Designing a minibinder against a MerR family regulator

The surface we are covering belongs to a MerR family transcriptional regulator from Bacteroidota, possibly just one domain of it. It runs from a helix bearing positive charges, through a short loop, and along a helical stretch where leucines and valines give way to polar side chains.

Target: MSENQLITIEQICTNYGVPNSFIDSLREYELIEIITTSNVQCVHHDEVVHIEKMMRMYYDLNINMEGLDVVRRLLHQVETLQNEVNKLNNRLKNFEAI

Starting binder, 83 residues: SSAMEEIAQLIKNLIDYLKEQSPGKSDEKILDFVAELVVEIVAGIGDSEELANELAEAVAELLSPEDAEIFLKEYEKHLKEYN

The predicted pose of the binder on its target:
């Protein structure tokens, strides 16, 4: 795991203006993976987008933690199917280029 | 395609779920949030505005006329901001 791809929980809370308790709840519900390095709690930078979306659903849409888990599972299904569509579409574009 | 229709149905299910779990929130906020997700998932990953437009239209066909109008308006806004 590259250290340059880790962002501390302190930085996340500061950048998004969320309390540590929000991040603690996400971890409790296993909605994010916390990585501890040198006694500092971090997330991979790829998790930041997921945290931002969960924050908006929680604070702006009033979706509770259980609801965030349901949405995460639905979005994973969407992303999986979208990746299949992209693979098929790329094969068609290569065929059309002939 | 069948895959595109399946994706559109999952997005419709997401909208329905958010409406059920978000008491007191306007449908416009929910549709705006989901429209942004559609742009990010499709236009961002595949760099294909055509596929994103096709998906957005498929989702709109599953919505009420009122929700479809709001969803497509917000989709176009987010697509412009993305580009």
């Amino acid at each position: 795991m590259s250290e340059n791809q880790l962002i501390t929980i302190e930085q996340i809370c500061t950048n998004y203006g969320v309390p540590n308790s929000f991040i603690d709840s996400l971890r409790e519900y296993e909605l994010i993976e916390i990585i501890t390095t040198s006694n500092v709690q971090c997330v991979h930078h790829d998790e930041v987008v997921h945290i931002e979306k969960m924050m908006r659903m929680y604070y702006d849409l009033n979706i509770n933690m259980e609801g965030l888990d349901v949405v995460r599972r639905l979005l994973h299904q969407v992303e999986t199917l979208q990746n299949e569509v992209n693979k098929l579409n790329n094969r068609l574009k290569n065929f059309e280029a002939i | 395609s069948s895959a595109m229709e399946e994706i559109a149905q999952l997005i419709k299910n997401l909208i329905d779920y958010l409406k059920e779990q978000s008491p007191g929130k306007s449908d416009e906020k929910i549709l705006d949030f989901v429209a942004e997700l559609v742009v990010e998932i499709v236009a961002g990953i595949g760099d294909s505005e055509e596929l994103a437009n096709e998906l957005a239209e498929a989702v709109a066909e599953l919505l009420s006329p009122e929700d479809a109008e709001i969803f497509l308006k917000e989709y176009e806004k987010h697509l412009k901001e993305y580009n």

The binder's first helix lays L10, L14 and Y17 along the target from G67 to V78. Its second helix presents F33, E36 and E40 to the region around target K53 and R56. Every structure and binding effect here is computed, and none is measured in a laboratory. Mutations always refer to the binder, and each variant is built on and compared with the reference, the best design so far.

Before S22I+K25L+F33W goes on the order sheet, does it hurt binding? Result: Yes, predicted binding suffers badly. Originally, loop residues S22 and K25 hydrogen-bond to the backbone of target L61 and D60, while F33 nestles against K53, R56, M57 and L61. The variant has no reliable bound structure. Losing polar loop side chains or enlarging the ring could each be responsible.

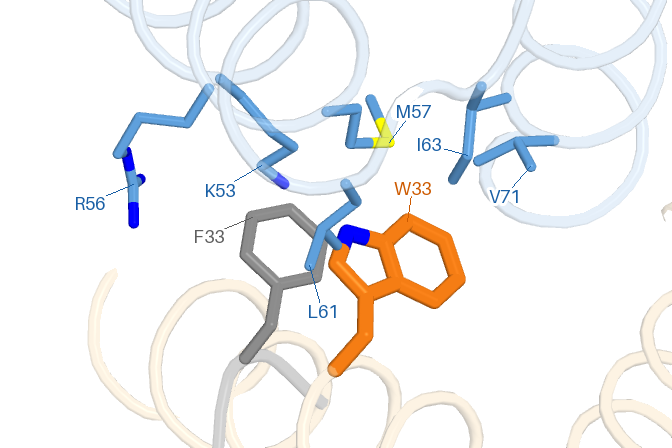
F33W near target K53, R56, M57 and L61, with the old side chain gray, the new one orange and target residues blue. Here and below, any dashes link polar atoms that lie close in one sampled model; the discussion ignores those that don't recur across predictions.

Which label fits L10Q+I11W+Y17W: beneficial, detrimental or neutral? Result: Neutral, by prediction, so the reference stays. In the first helix, Q10 loosens leucine's hold on target Q77 and V78, and binder L14 loses target L74. However, W11 reaches L75 and V78, where isoleucine only grazed V78, and W17 adds I63 to tyrosine's partners. Gains and losses may cancel.

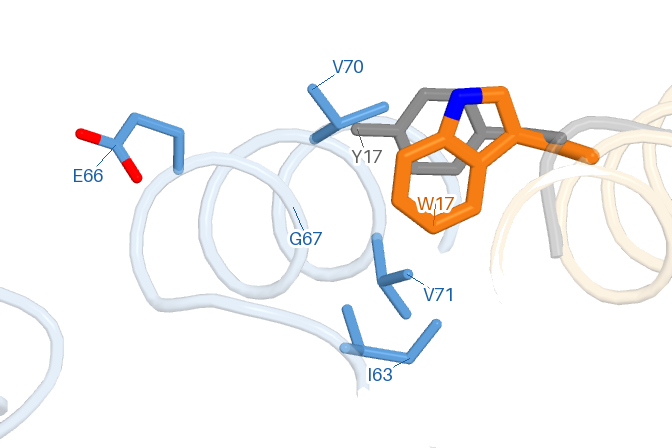
Y17W beside target I63, G67, V70 and V71.

What verdict would you give S22Q+L37F+I41G? Result: Unfavourable; predicted binding goes down. In the reference, S22 bonds to target L61, and second-helix residues L37 and I41 lean on K53 and V78. The variant cannot be placed with confidence. Glycine removes a hydrophobic side chain and tends to weaken helices, but it shares suspicion with both other mutations.

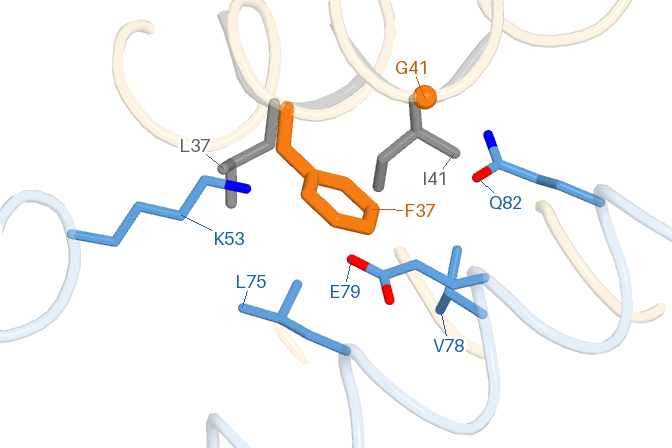
L37F and I41G among target K53, L75, V78 and Q82.

Would ordering K29M+F33R cost us binding? Result: Yes, the predicted loss is large. K29, in the second helix, has no stable partner, whereas F33 has several. No dependable complex emerges, but arginine at 33 would bring positive charge near target K53 and R56, a plausible source of trouble.

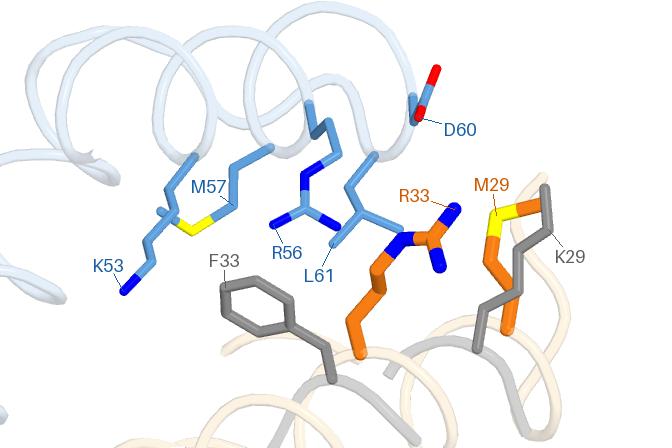
K29M and F33R near target K53, R56, M57 and L61.

Is E36D+E40D+I45K beneficial, detrimental or neutral? Result: Beneficial, with a large predicted gain, and this becomes the reference. On the second helix, the shorter acids retain the salt bridges, D36 to target R56 and D40 to K53. I45 brushed N83 and N86; K45 brushes E79, Q82 and N83. Binder E6 and V42 lose their packing with target L81 and Q82. Shorter acids may pay less to hold still, and lysine may suit the acidic E79, but we cannot divide the credit.

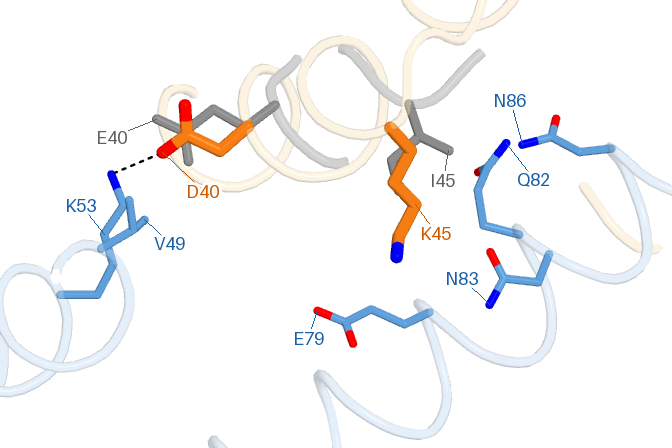
E40D and I45K with target K53, E79, Q82 and N83.

How would you judge L37V? Result: Favourable; predicted binding goes up, and we carry V37 forward. Leucine and valine both contact target K53 and L75, so the contacts do not explain the gain. Perhaps the smaller side chain fits more comfortably between them.

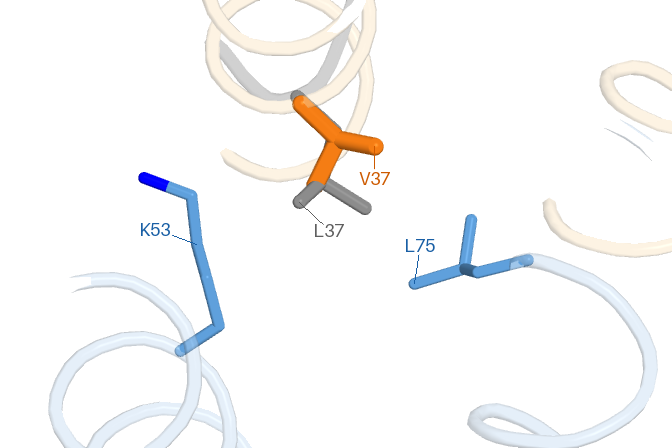
L37V beside target K53 and L75.

Before we order Q21N+S22P+I41V, does it weaken binding? Result: Yes, the computed binding falls sharply. At the end of the first helix, Q21 skims target L61, N62 and I63, while N21 skims only I63. P22 rests against N62 and gives up serine's hydrogen bond to L61, and binder K25 loses its bond to D60. V41 keeps V78 and adds Q82. The disturbed loop is the likelier culprit, though it is not tested alone.

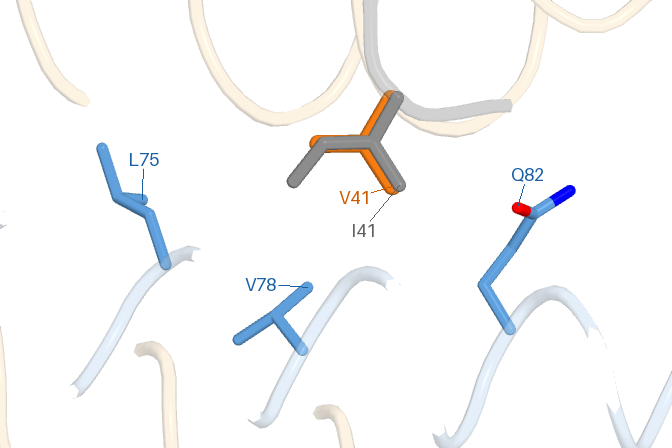
I41V near target L75, V78 and Q82.

Choose a label for E6D+D47N: beneficial, detrimental or neutral? Result: Strongly detrimental in the prediction. Either acid at first-helix position 6 only grazes target L81. However, D47, in the loop after the second helix, hydrogen-bonds to Q82 and N86, and N47 holds neither. A charged carboxylate accepts hydrogen bonds more strongly than an amide does, which may account for the loss.

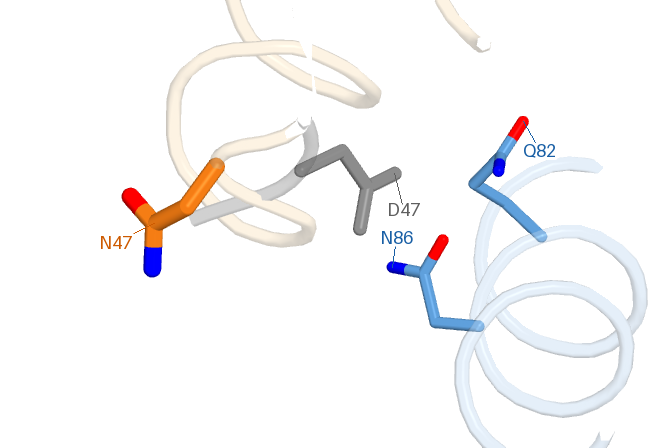
D47N near target Q82 and N86.

What is your verdict on Y17V? Result: Unfavourable; predicted binding drops steeply. Tyrosine covers target G67, V70 and V71. Valine keeps V70 and picks up L74, but leaves G67 and V71. New contacts from binder L18 to target M57 and binder Q21 to target I63 do not compensate. Glycine has no side chain, so it probably leaves a hollow that a broad ring fills well.

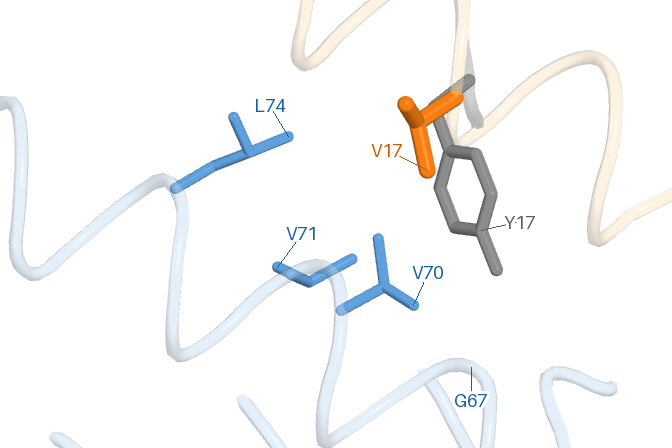
Y17V with target G67, V70, V71 and L74.

If M4S goes on the order sheet, does binding suffer? Result: No, it is predicted to be essentially neutral, and we keep M4. This methionine, near the start of the first helix, only brushes target V85. Serine lets go, while binder E6 settles against target L81. There seems to be little to lose here.

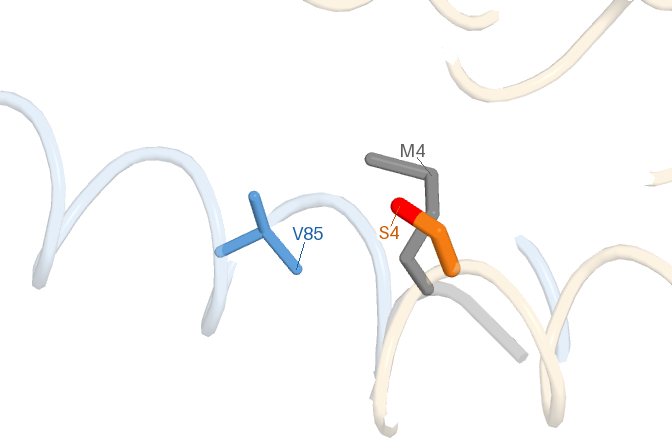
M4S near target V85.

Would you call Q21H+F33Y beneficial, detrimental or neutral? Result: Detrimental, by a wide predicted margin. H21 keeps glutamine's faint contacts. Y33 keeps all of phenylalanine's partners and adds a hydrogen bond to the backbone of target K53, while binder K25 gains packing with target D60. The contacts do not explain this loss. Burying a hydroxyl may cost more than its bond repays, or histidine may be responsible.

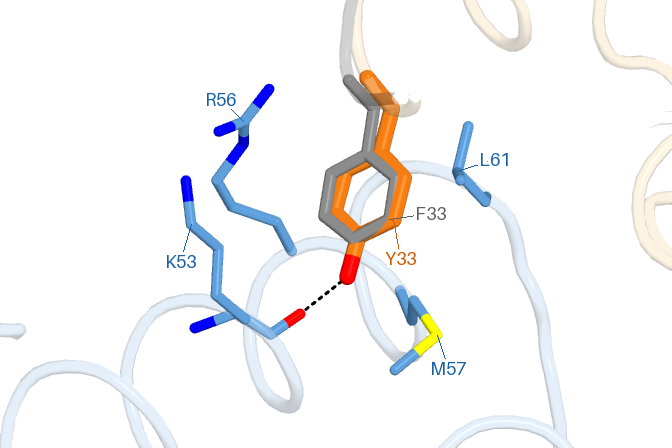
F33Y with target K53, R56, M57 and L61.

What verdict does D47L deserve? Result: Unfavourable; predicted binding declines. Leucine still lies against target Q82 and N86, but cannot form aspartate's hydrogen bonds. Together with the earlier asparagine variant, this suggests that these amides want a strong hydrogen-bond acceptor.

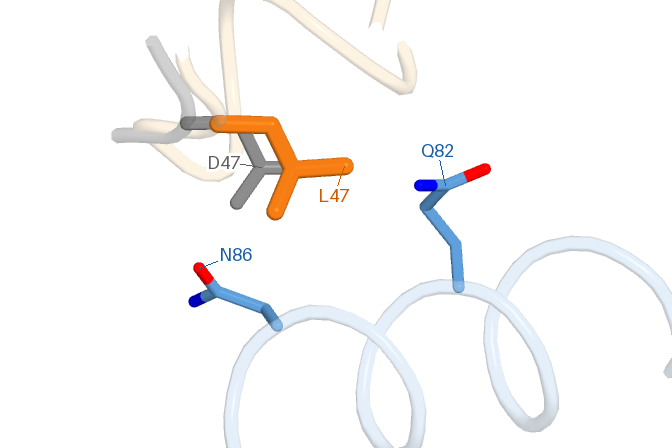
D47L beside target Q82 and N86.

Before we order F33A, does it hurt binding? Result: Yes, predicted binding suffers severely. Phenylalanine fills the space among target M57, L61 and the stems of K53 and R56. With only a methyl group there, the model finds no trustworthy complex. This mutation stands alone, so we can infer that the ring is an anchor.

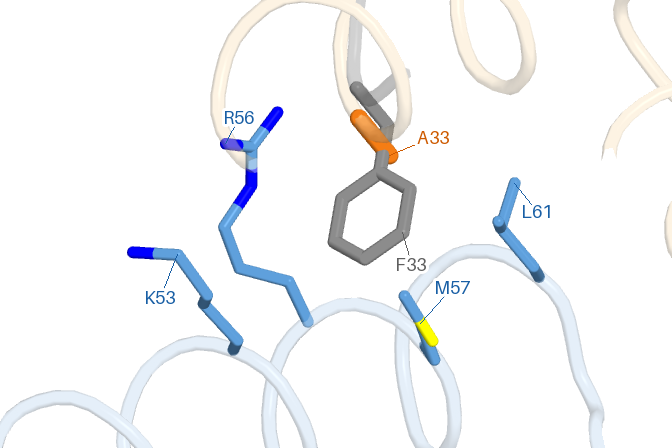
F33A among target K53, R56, M57 and L61.

Which label would you pick for L10Q by itself? Result: Detrimental, with a large predicted loss. Leucine sits firmly against target Q77 and V78; glutamine makes only glancing contact with those and with L74 and L81, although binder E6 gains target L81. An amide probably suits this oily surface poorly. The tryptophans may have masked that cost earlier, though the reference has also changed since then.

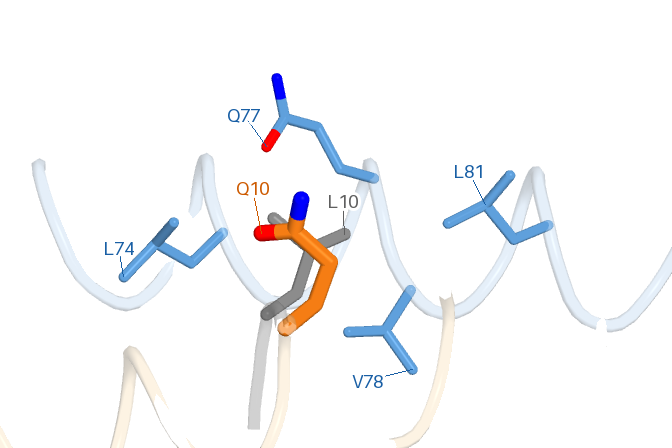
L10Q near target L74, Q77, V78 and L81.

How would you rule on L10W+K29A+F33L? Result: Unfavourable; predicted binding falls a long way. W10 keeps target Q77 but trades V78 for L74. A29, like lysine, only skims L61. L33 keeps K53, R56 and M57 but loses L61. Binder E6, Q21 and I30 gain contacts with target L81, I63 and L61, without rescuing the design. Hydrophobic character apparently needs the matching shape too, though no single mutation can be blamed.

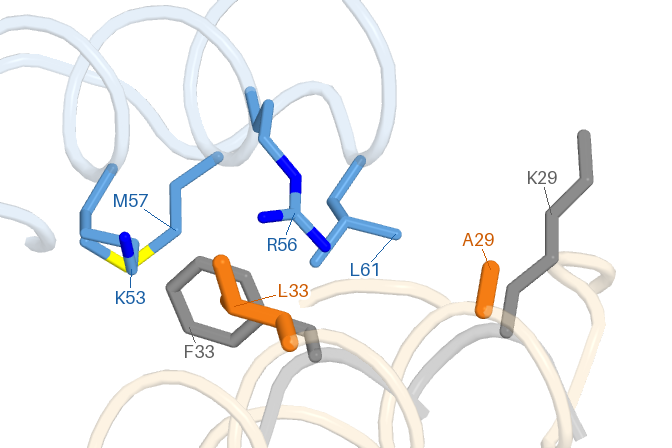
K29A and F33L with target K53, R56, M57 and L61.

Would putting A3L+P23K on the order sheet hurt binding? Result: No, it is predicted to help, and it becomes the reference. At the start of the first helix, leucine presses against target V85, which alanine only grazed. Neither proline nor lysine at loop position 23 holds the target steadily. Binder K25, V42 and D47 also gain packing with target D60, Q82 and N86. Extra hydrophobic cover is a reasonable explanation, but a more flexible loop could contribute.

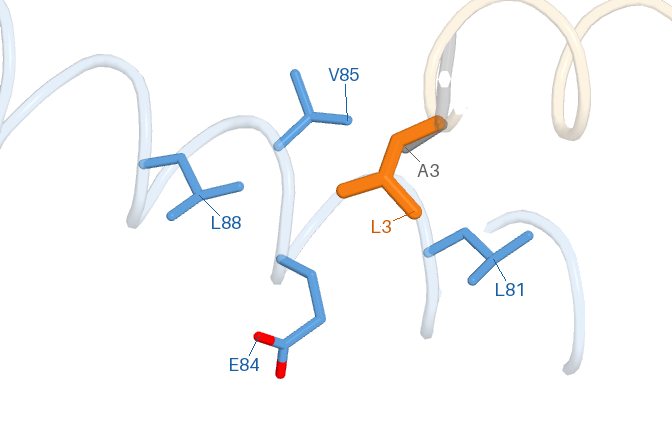
A3L near target L81, E84, V85 and L88.

That variant is the best overall, carrying A3L+P23K+E36D+L37V+E40D+I45K. It has a confidently modelled interface and is predicted to bind far better than the start.

Final binder: SSLMEEIAQLIKNLIDYLKEQSKGKSDEKILDFVADVVVDIVAGKGDSEELANELAEAVAELLSPEDAEIFLKEYEKHLKEYN

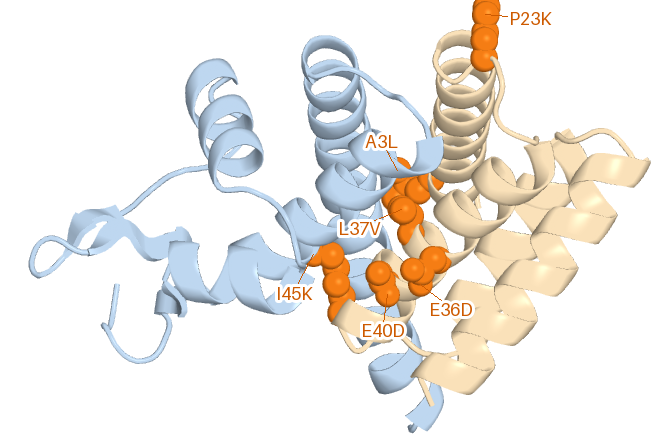
The final complex, with the target pale blue, the binder pale orange and side chains that differ from the start as orange spheres.

So what does this target want from a binder? The predictions favor hydrophobic cover along its helical face: an aromatic ring at binder position 17 over G67, V70 and V71, leucine at 10 against V78, and possibly leucine at 3 against V85. Nearby, they favor phenylalanine at 33 against M57 and L61, and a compact valine at 37 beside K53.

For the polar sites, the predictions favor aspartate at 47 for target Q82 and N86, and, as a group, aspartates at 36 and 40 for R56 and K53 with lysine at 45 near E79. They argue against shrinking the rings at 17 and 33, placing a polar amide at 10, or removing the carboxylate at 47. Replacing S22 and trying other side chains at 33 also fare poorly, though only in combination with further mutations.